Interviewer: Which surface of the target does the binder cover?

Designer: A strand, a nearby loop and neighbouring helices on a bacterial ferrous iron transporter FeoA-like domain-containing protein. The binder is a nanobody. All structures and binding outcomes here are predictions, with no measurements behind them.

Interviewer: The target sequence is MMALAFGRPGEEFEVAELRGGRGFIRRLSEMGIYPGVKLSIVSNQGFGPIILAINSTRIGIGRGMAMKIIVKPLKTKEEIP

The starting nanobody, numbered sequentially, is QVQLQESGGGSVQAGGSLRLSCVASGSISRIYLMDWYRQAPGKQRELVAGIIDSGSATYGDFVKGRFTISRDNAKNTVYLQMDSLKPEDTAVYYCAALIPAESWLYKDYWGHGTQVTVSS

Predicted complex (target, then binder):
């Protein structure tokens, strides 16, 4: 298990836990982010928000808040040709 | 409420040029990212170019220097200059933007698309 903030572009994850206050959890749930949901990383440049894809849409999450989103890697990886 | 409106699409011959524009309107304090995607019939939507508010731009591999993205932050407008157009560039071009909803949350917005047709 790891924080979302360390995800790399192209990696897929399942949300395991939201380690924030009630307002943080509610807001993420409204955007479709809650335990059990699958997401992927579109962009993580080391600066600015982390951009992720979920349910055919993009969401940007500030890096500090991405530390509070605990995820586990999905085993689905592209094989290297 | 935020609305994105594309313009500048149309038909051109191979080798020609078009300039796309996209204006974001509504209650907008700041736009972090503006980008262009395209989708041809039967194909998946793919990134053409994106530009963040500092001016740093990214391009899809197929662009190969033929397209240039730019933005005017004062007008909440993004442009795509498309040169050396090829028939395979034929697609609907969509404008998209990531706009802060909170200090830590950015929401995704999409335009309705503009048709670009390149004939040989």

Can Y32H/W104I out-bind this first reference?

Designer: No, it is predicted to fall far short. In the reference, the binder's CDR1 Tyr32 rests on target Pro49. CDR3 Trp104 lies against target Phe24, Arg27, Leu28 and Met65, with a backbone hydrogen bond to Gly62. Isoleucine probably covers too little of that patch, but the mutant has no reliable pose to inspect.

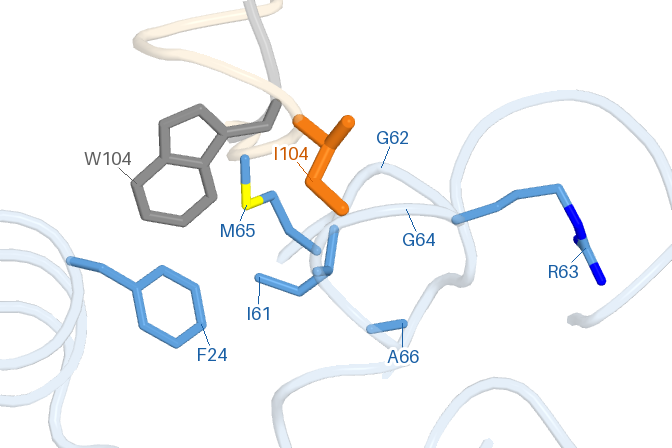
W104I overlaid on the reference pose near target Phe24, Gly62 and Met65, with the old side chain gray, the new orange and target residues blue. Here and below, any dashes link polar atoms that lie close in one sampled model; a bond that most other predictions lack is treated as absent in the text.

Interviewer: Would Y32K/L33M/I52Y bind better or worse?

Designer: Much worse, by prediction, with no dependable placement. Binder Leu33 in CDR1 only grazes target Ile51 and Arg58, and Ile52 in CDR2 brushes target Phe47. Losing the ring that Tyr32 sets against proline may matter more.

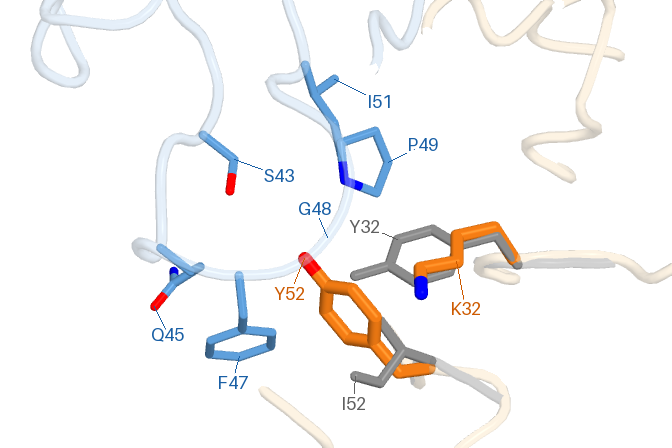
I52Y and Y32K overlaid on the reference pose near target Phe47, Pro49 and Ile51.

Interviewer: Is D35S/D108T favourable or unfavourable?

Designer: Strongly unfavourable in the model. Binder Asp35 in CDR1 and Asp108 in CDR3 both form salt bridges with target Arg58, and Asp108 also hydrogen-bonds to its backbone. Neutral hydroxyls cannot balance that positive charge, which may be why no convincing complex forms.

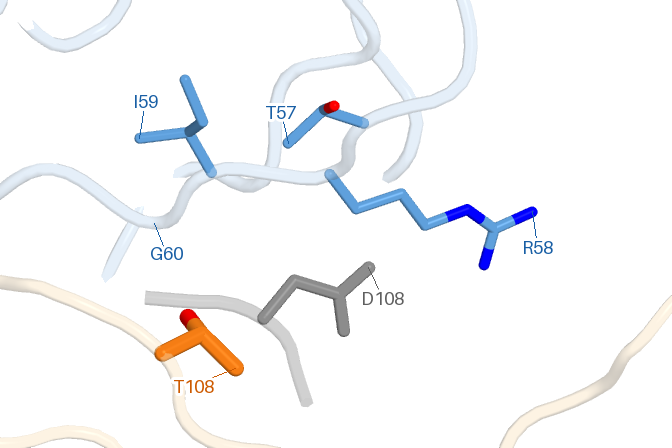
D108T beside target Thr57, Arg58 and Ile59.

Interviewer: Is W104F/K107L expected to increase affinity?

Designer: No, a large decrease is expected, and the pose is uncertain. Binder Lys107 in CDR3 hardly reaches target Met31, so I suspect the smaller ring at 104, though the replacements come together.

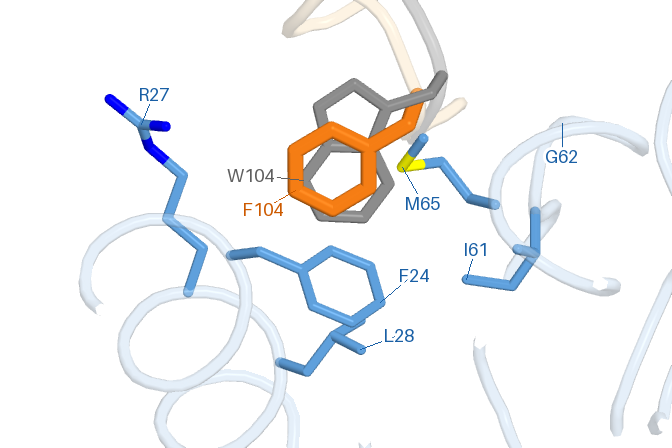
W104F among target Phe24, Arg27, Leu28 and Met65.

Interviewer: After Y32S/L105I/Y106F, does binding go down?

Designer: Yes, predicted binding drops steeply, leaving no trustworthy pose. In the reference CDR3, Leu105 sits against target Met31, while Tyr106 covers target Pro49 and Gly60 and pairs backbones with Gly60. Both replacements there are conservative, but serine also removes the other ring on Pro49.

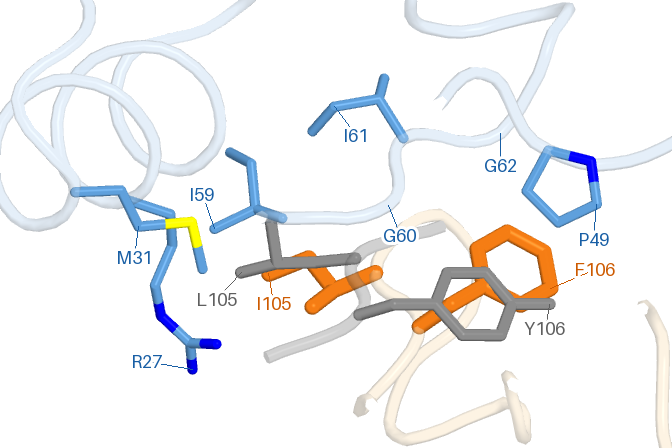
Y106F and L105I near target Met31, Pro49 and Gly60.

Interviewer: Is Y32Q/D35L/D108G worse than the reference?

Designer: Yes, it is predicted to be far worse, with no settled pose. Both acids facing target Arg58 disappear, along with the ring at binder position 32. The lost charge pairing is a plausible cause.

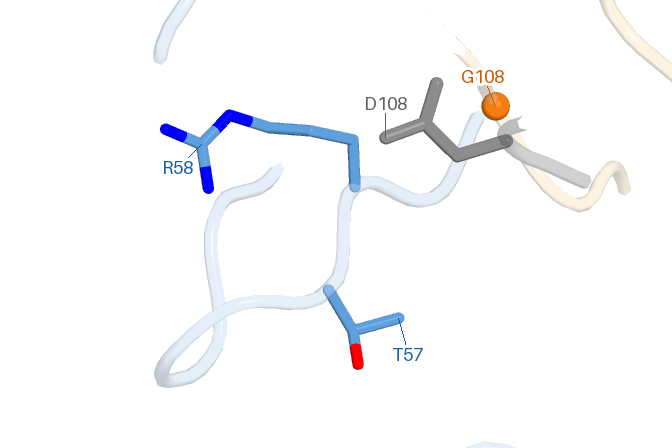
D108G beside target Thr57 and Arg58.

Interviewer: Can Y32K/L105G/D108G out-bind the reference?

Designer: No, it falls far short in the prediction and cannot be placed reliably. The glycines remove side chains that meet target Met31 and Arg58 and may loosen CDR3, while lysine replaces the ring on target Pro49.

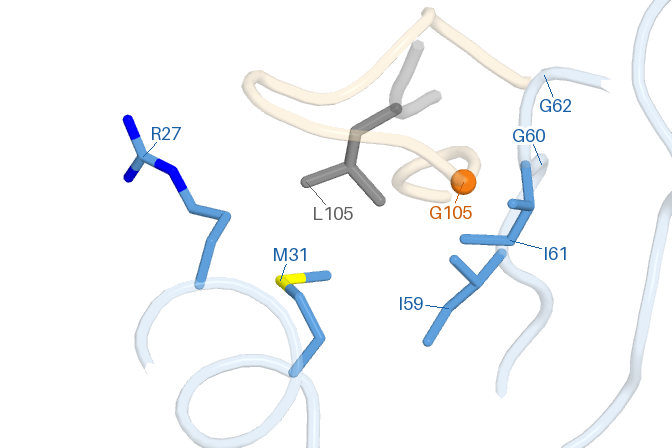
L105G overlaid on the reference pose near target Arg27 and Met31.

Interviewer: Suppose I order E102D/K107L/D108E. Does it bind better or worse?

Designer: Better; predicted binding improves, and this becomes the reference. In CDR3, Asp102 keeps glutamate's salt bridge to target Arg27, Glu108 keeps aspartate's contacts with target Arg58, and Leu107 still just skims Met31. Binder Trp104 gains contact with target Ile61. The altered acid lengths may let the loop settle better, but no single replacement can be credited.

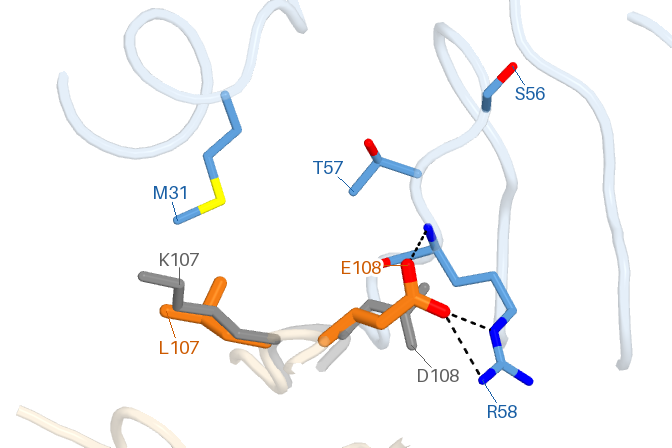
D108E and K107L near target Met31, Thr57 and Arg58.

Interviewer: Is L33I/L105G favourable or unfavourable?

Designer: Very unfavourable, as modelled, with no credible pose. Binder Leu33 is peripheral, but Leu105 now leans on target Arg27. Glycine leaves nothing to pack against the nonpolar stem of that arginine.

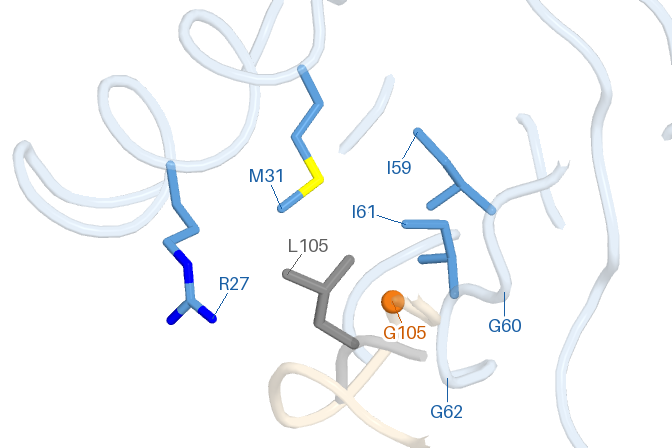
L105G overlaid on the reference pose beside target Arg27, Met31 and Ile61.

Interviewer: Is D35R/A101V expected to raise affinity?

Designer: No, a decrease is expected. Binder Arg35 puts a positive charge beside target Arg58 where a salt bridge was, and binder Glu108 loses its hydrogen bond to that residue's backbone. In CDR3, Val101 skims target Arg27 just as alanine does, so repulsion is the likelier cause.

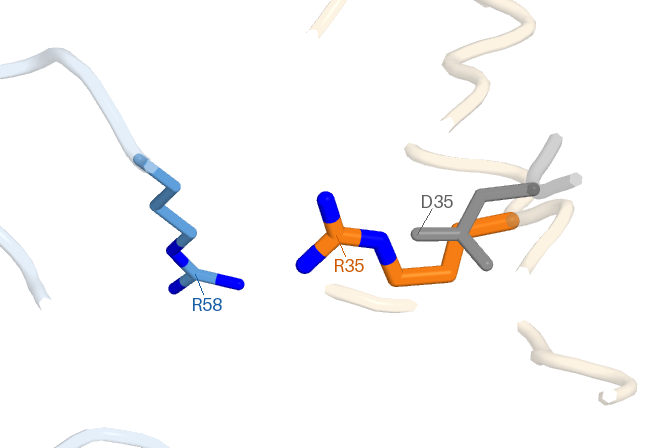
D35R beside target Arg58.

Interviewer: With P100I/D102E/E108D, does binding fall?

Designer: Yes, sharply, in the prediction. The pose shifts: binder Glu102 has no steady partner, and Asp108 pairs with target Arg22 instead of Arg58. Both acids bridge their usual arginines in the starting design, so suspicion falls on Ile100 or the combination. CDR3 position 100 makes no lasting contact either way, but could shape the loop.

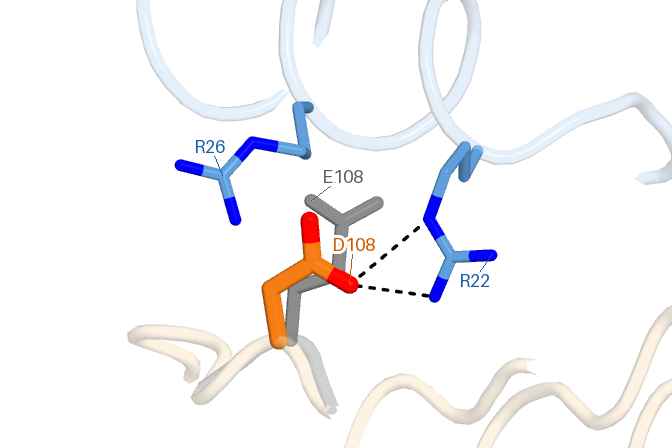
E108D near target Arg22 and Arg26, with the reference binder laid onto the mutant's pose.

Interviewer: Is S29F/A57T worse than the reference?

Designer: No, it is predicted to be better, and both replacements carry forward. Neither binder position, 29 in CDR1 or 57 in CDR2, touches the target consistently before or after, so contacts do not explain the gain.

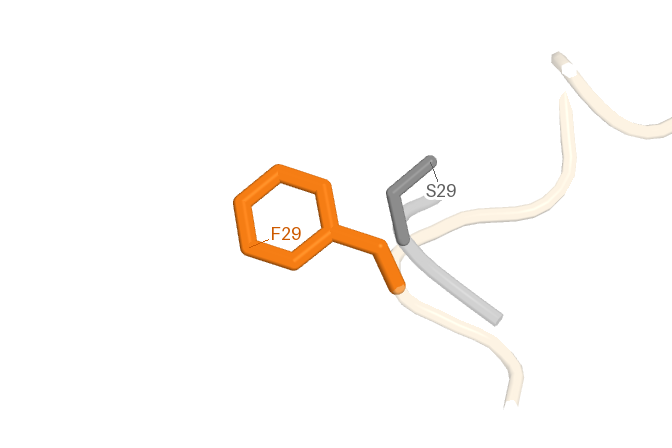
S29F, with no target residue close enough to draw.

Interviewer: Can D102F/L105R out-bind this reference?

Designer: No, it is modelled as far weaker, with no firm pose. Binder Asp102 and Leu105 both engage target Arg27. Phenylalanine gives up the salt bridge, and arginine probably brings repulsion where leucine offers packing.

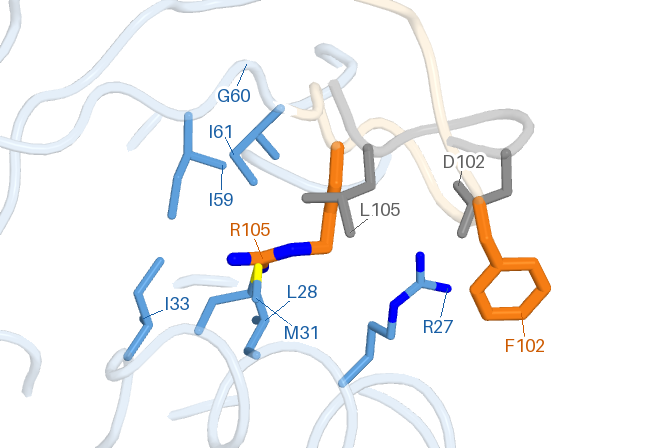
L105R and D102F overlaid on the reference pose near target Arg27, Leu28 and Met31.

Interviewer: Would P100E/W104F bind better or worse?

Designer: Worse; predicted binding drops. Binder Glu100, like proline, finds no steady partner. Phe104 keeps the backbone bond to target Gly62 and packs against Gly62 and Met65, but loses tryptophan's contacts with Phe24, Arg27, Leu28 and Ile61. A single ring seems too small to span the patch.

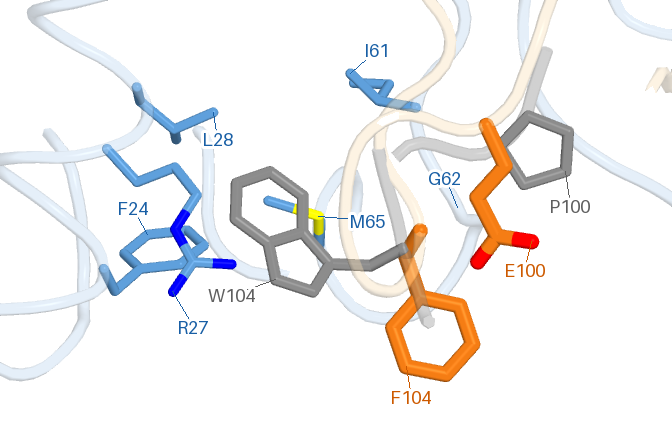
W104F and P100E, with target Phe24, Leu28, Gly62 and Met65.

Interviewer: Is Y32A/L105F favourable or unfavourable?

Designer: Heavily unfavourable, by prediction, and the placement is unreliable. Alanine withdraws the binder's ring from target Pro49, while phenylalanine may be too bulky for leucine's place against target Arg27. Either could be responsible.

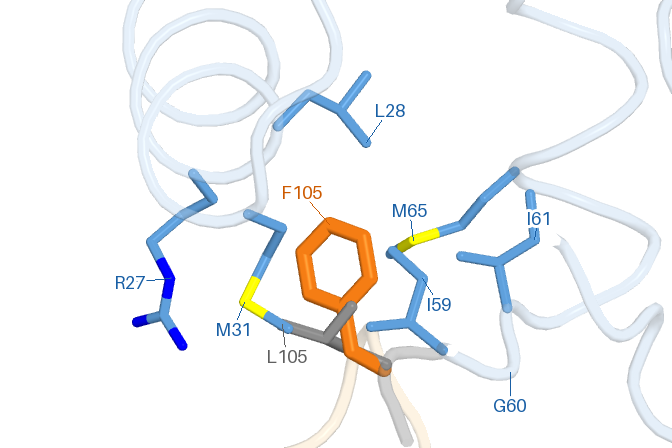
L105F near target Arg27, Leu28 and Met31.

Interviewer: Is W104K/L105H expected to increase affinity?

Designer: No, a large loss is expected, with no clear pose. Two hydrophobic binder side chains become polar. Lysine probably suits the greasy patch around target Phe24 and Leu28 poorly, especially with positive Arg27 alongside.

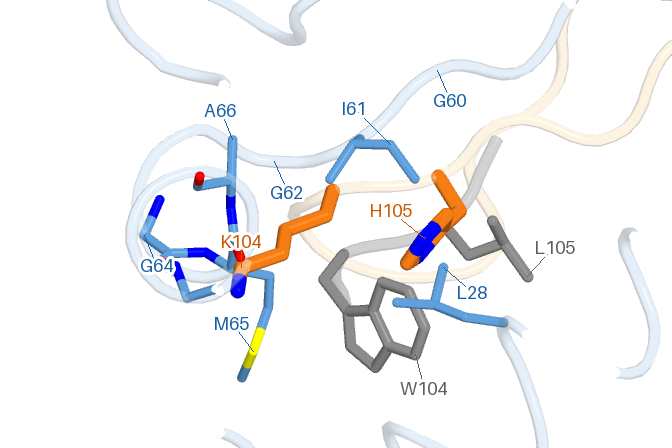
W104K and L105H overlaid on the reference pose near target Leu28, Ile61 and Met65.

Interviewer: After P100L/D102E, does binding go down?

Designer: No, predicted binding goes up, making this the reference. Binder Glu102 keeps the salt bridge to target Arg27 and adds packing against it, plausibly through its longer chain. Binder Tyr32 also gains target Ile51. Leu100 makes no steady contact. Since the same D102E appears in the mutant whose pose shifts, its value seems to depend on context.

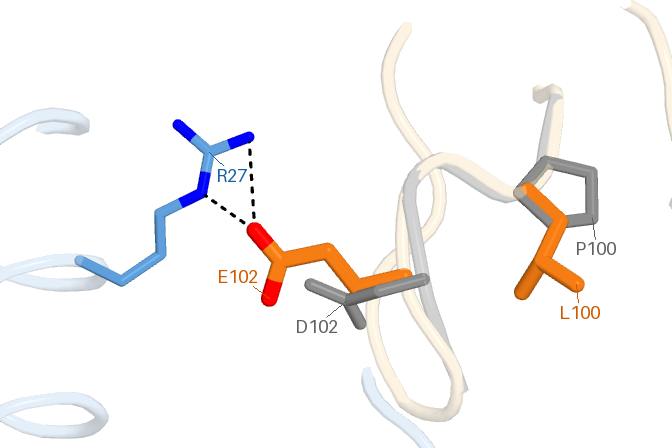
D102E and P100L, with target Arg27.

Interviewer: Is L98Q/L105N worse than the reference?

Designer: Yes, far worse in the model, which finds no secure pose. In the reference CDR3, Leu98 packs against target Ile51 and Arg58, and Leu105 against Arg27 and Met31. Polar amides are probably poor substitutes on these nonpolar surfaces.

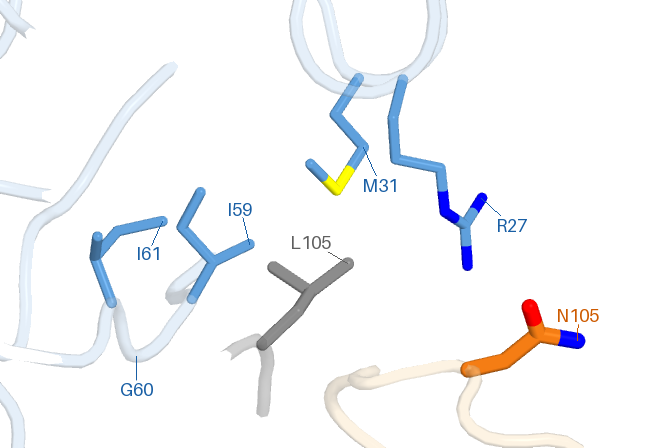
L105N overlaid on the reference pose near target Arg27 and Met31.

Interviewer: Can L33P/L98I/Y106F out-bind the reference?

Designer: No, it is predicted to fall far short. Yet binder Ile98 still meets target Ile51 and Arg58, and Phe106 keeps tyrosine's contacts with Pro49 and Gly60. Pro33 loses only a glancing touch on Arg58. The contacts explain little, though proline might distort CDR1.

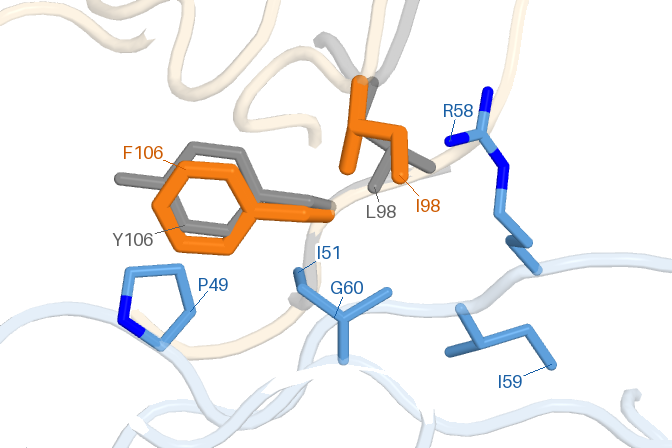
Y106F and L98I near target Pro49, Ile51, Arg58 and Gly60.

Interviewer: Which design is best overall?

Designer: The one carrying S29F/A57T/P100L/K107L/D108E, with position 102 back at its original glutamate. It has a confidently modelled interface and is predicted to bind far better than the start.

Its sequence is QVQLQESGGGSVQAGGSLRLSCVASGSIFRIYLMDWYRQAPGKQRELVAGIIDSGSTTYGDFVKGRFTISRDNAKNTVYLQMDSLKPEDTAVYYCAALILAESWLYLEYWGHGTQVTVSS

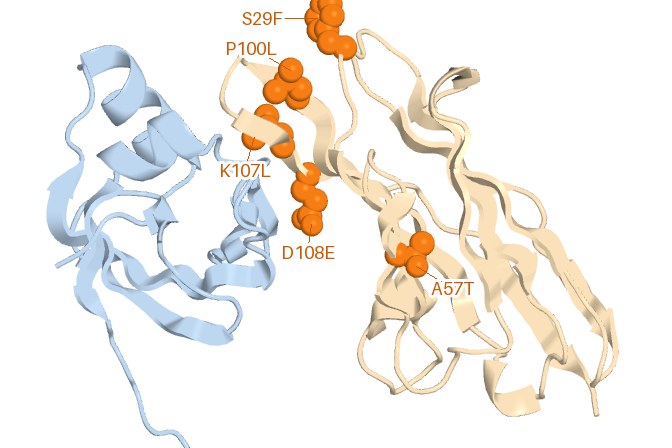
The final complex, with the target pale blue, the binder pale orange and side chains that differ from the start as orange spheres.

Interviewer: What does this target want from a binder?

Designer: The predictions favour acids facing its arginines. Target Arg58 takes binder Asp35 and Glu108, plus a hydrogen bond from framework Tyr37. Target Arg27 takes an acid at 102, glutamate in the best design.

They also favour close hydrophobic packing: binder Trp104 across target Phe24, Leu28, Ile61 and Met65, Leu105 against Arg27 and Met31, and Leu98 against Ile51 and Arg58. Binder Tyr32 and Tyr106 both cover target Pro49, while the backbones of 104 and 106 bond to target Gly62 and Gly60.

Avoid removing those acids, putting positive charge near the arginines, or making the packing residues smaller or polar. Even conservative replacements deserve caution, since every mutant altering binder position 32, 98, 104, 105 or 106 is predicted to bind worse, although each carries other changes too.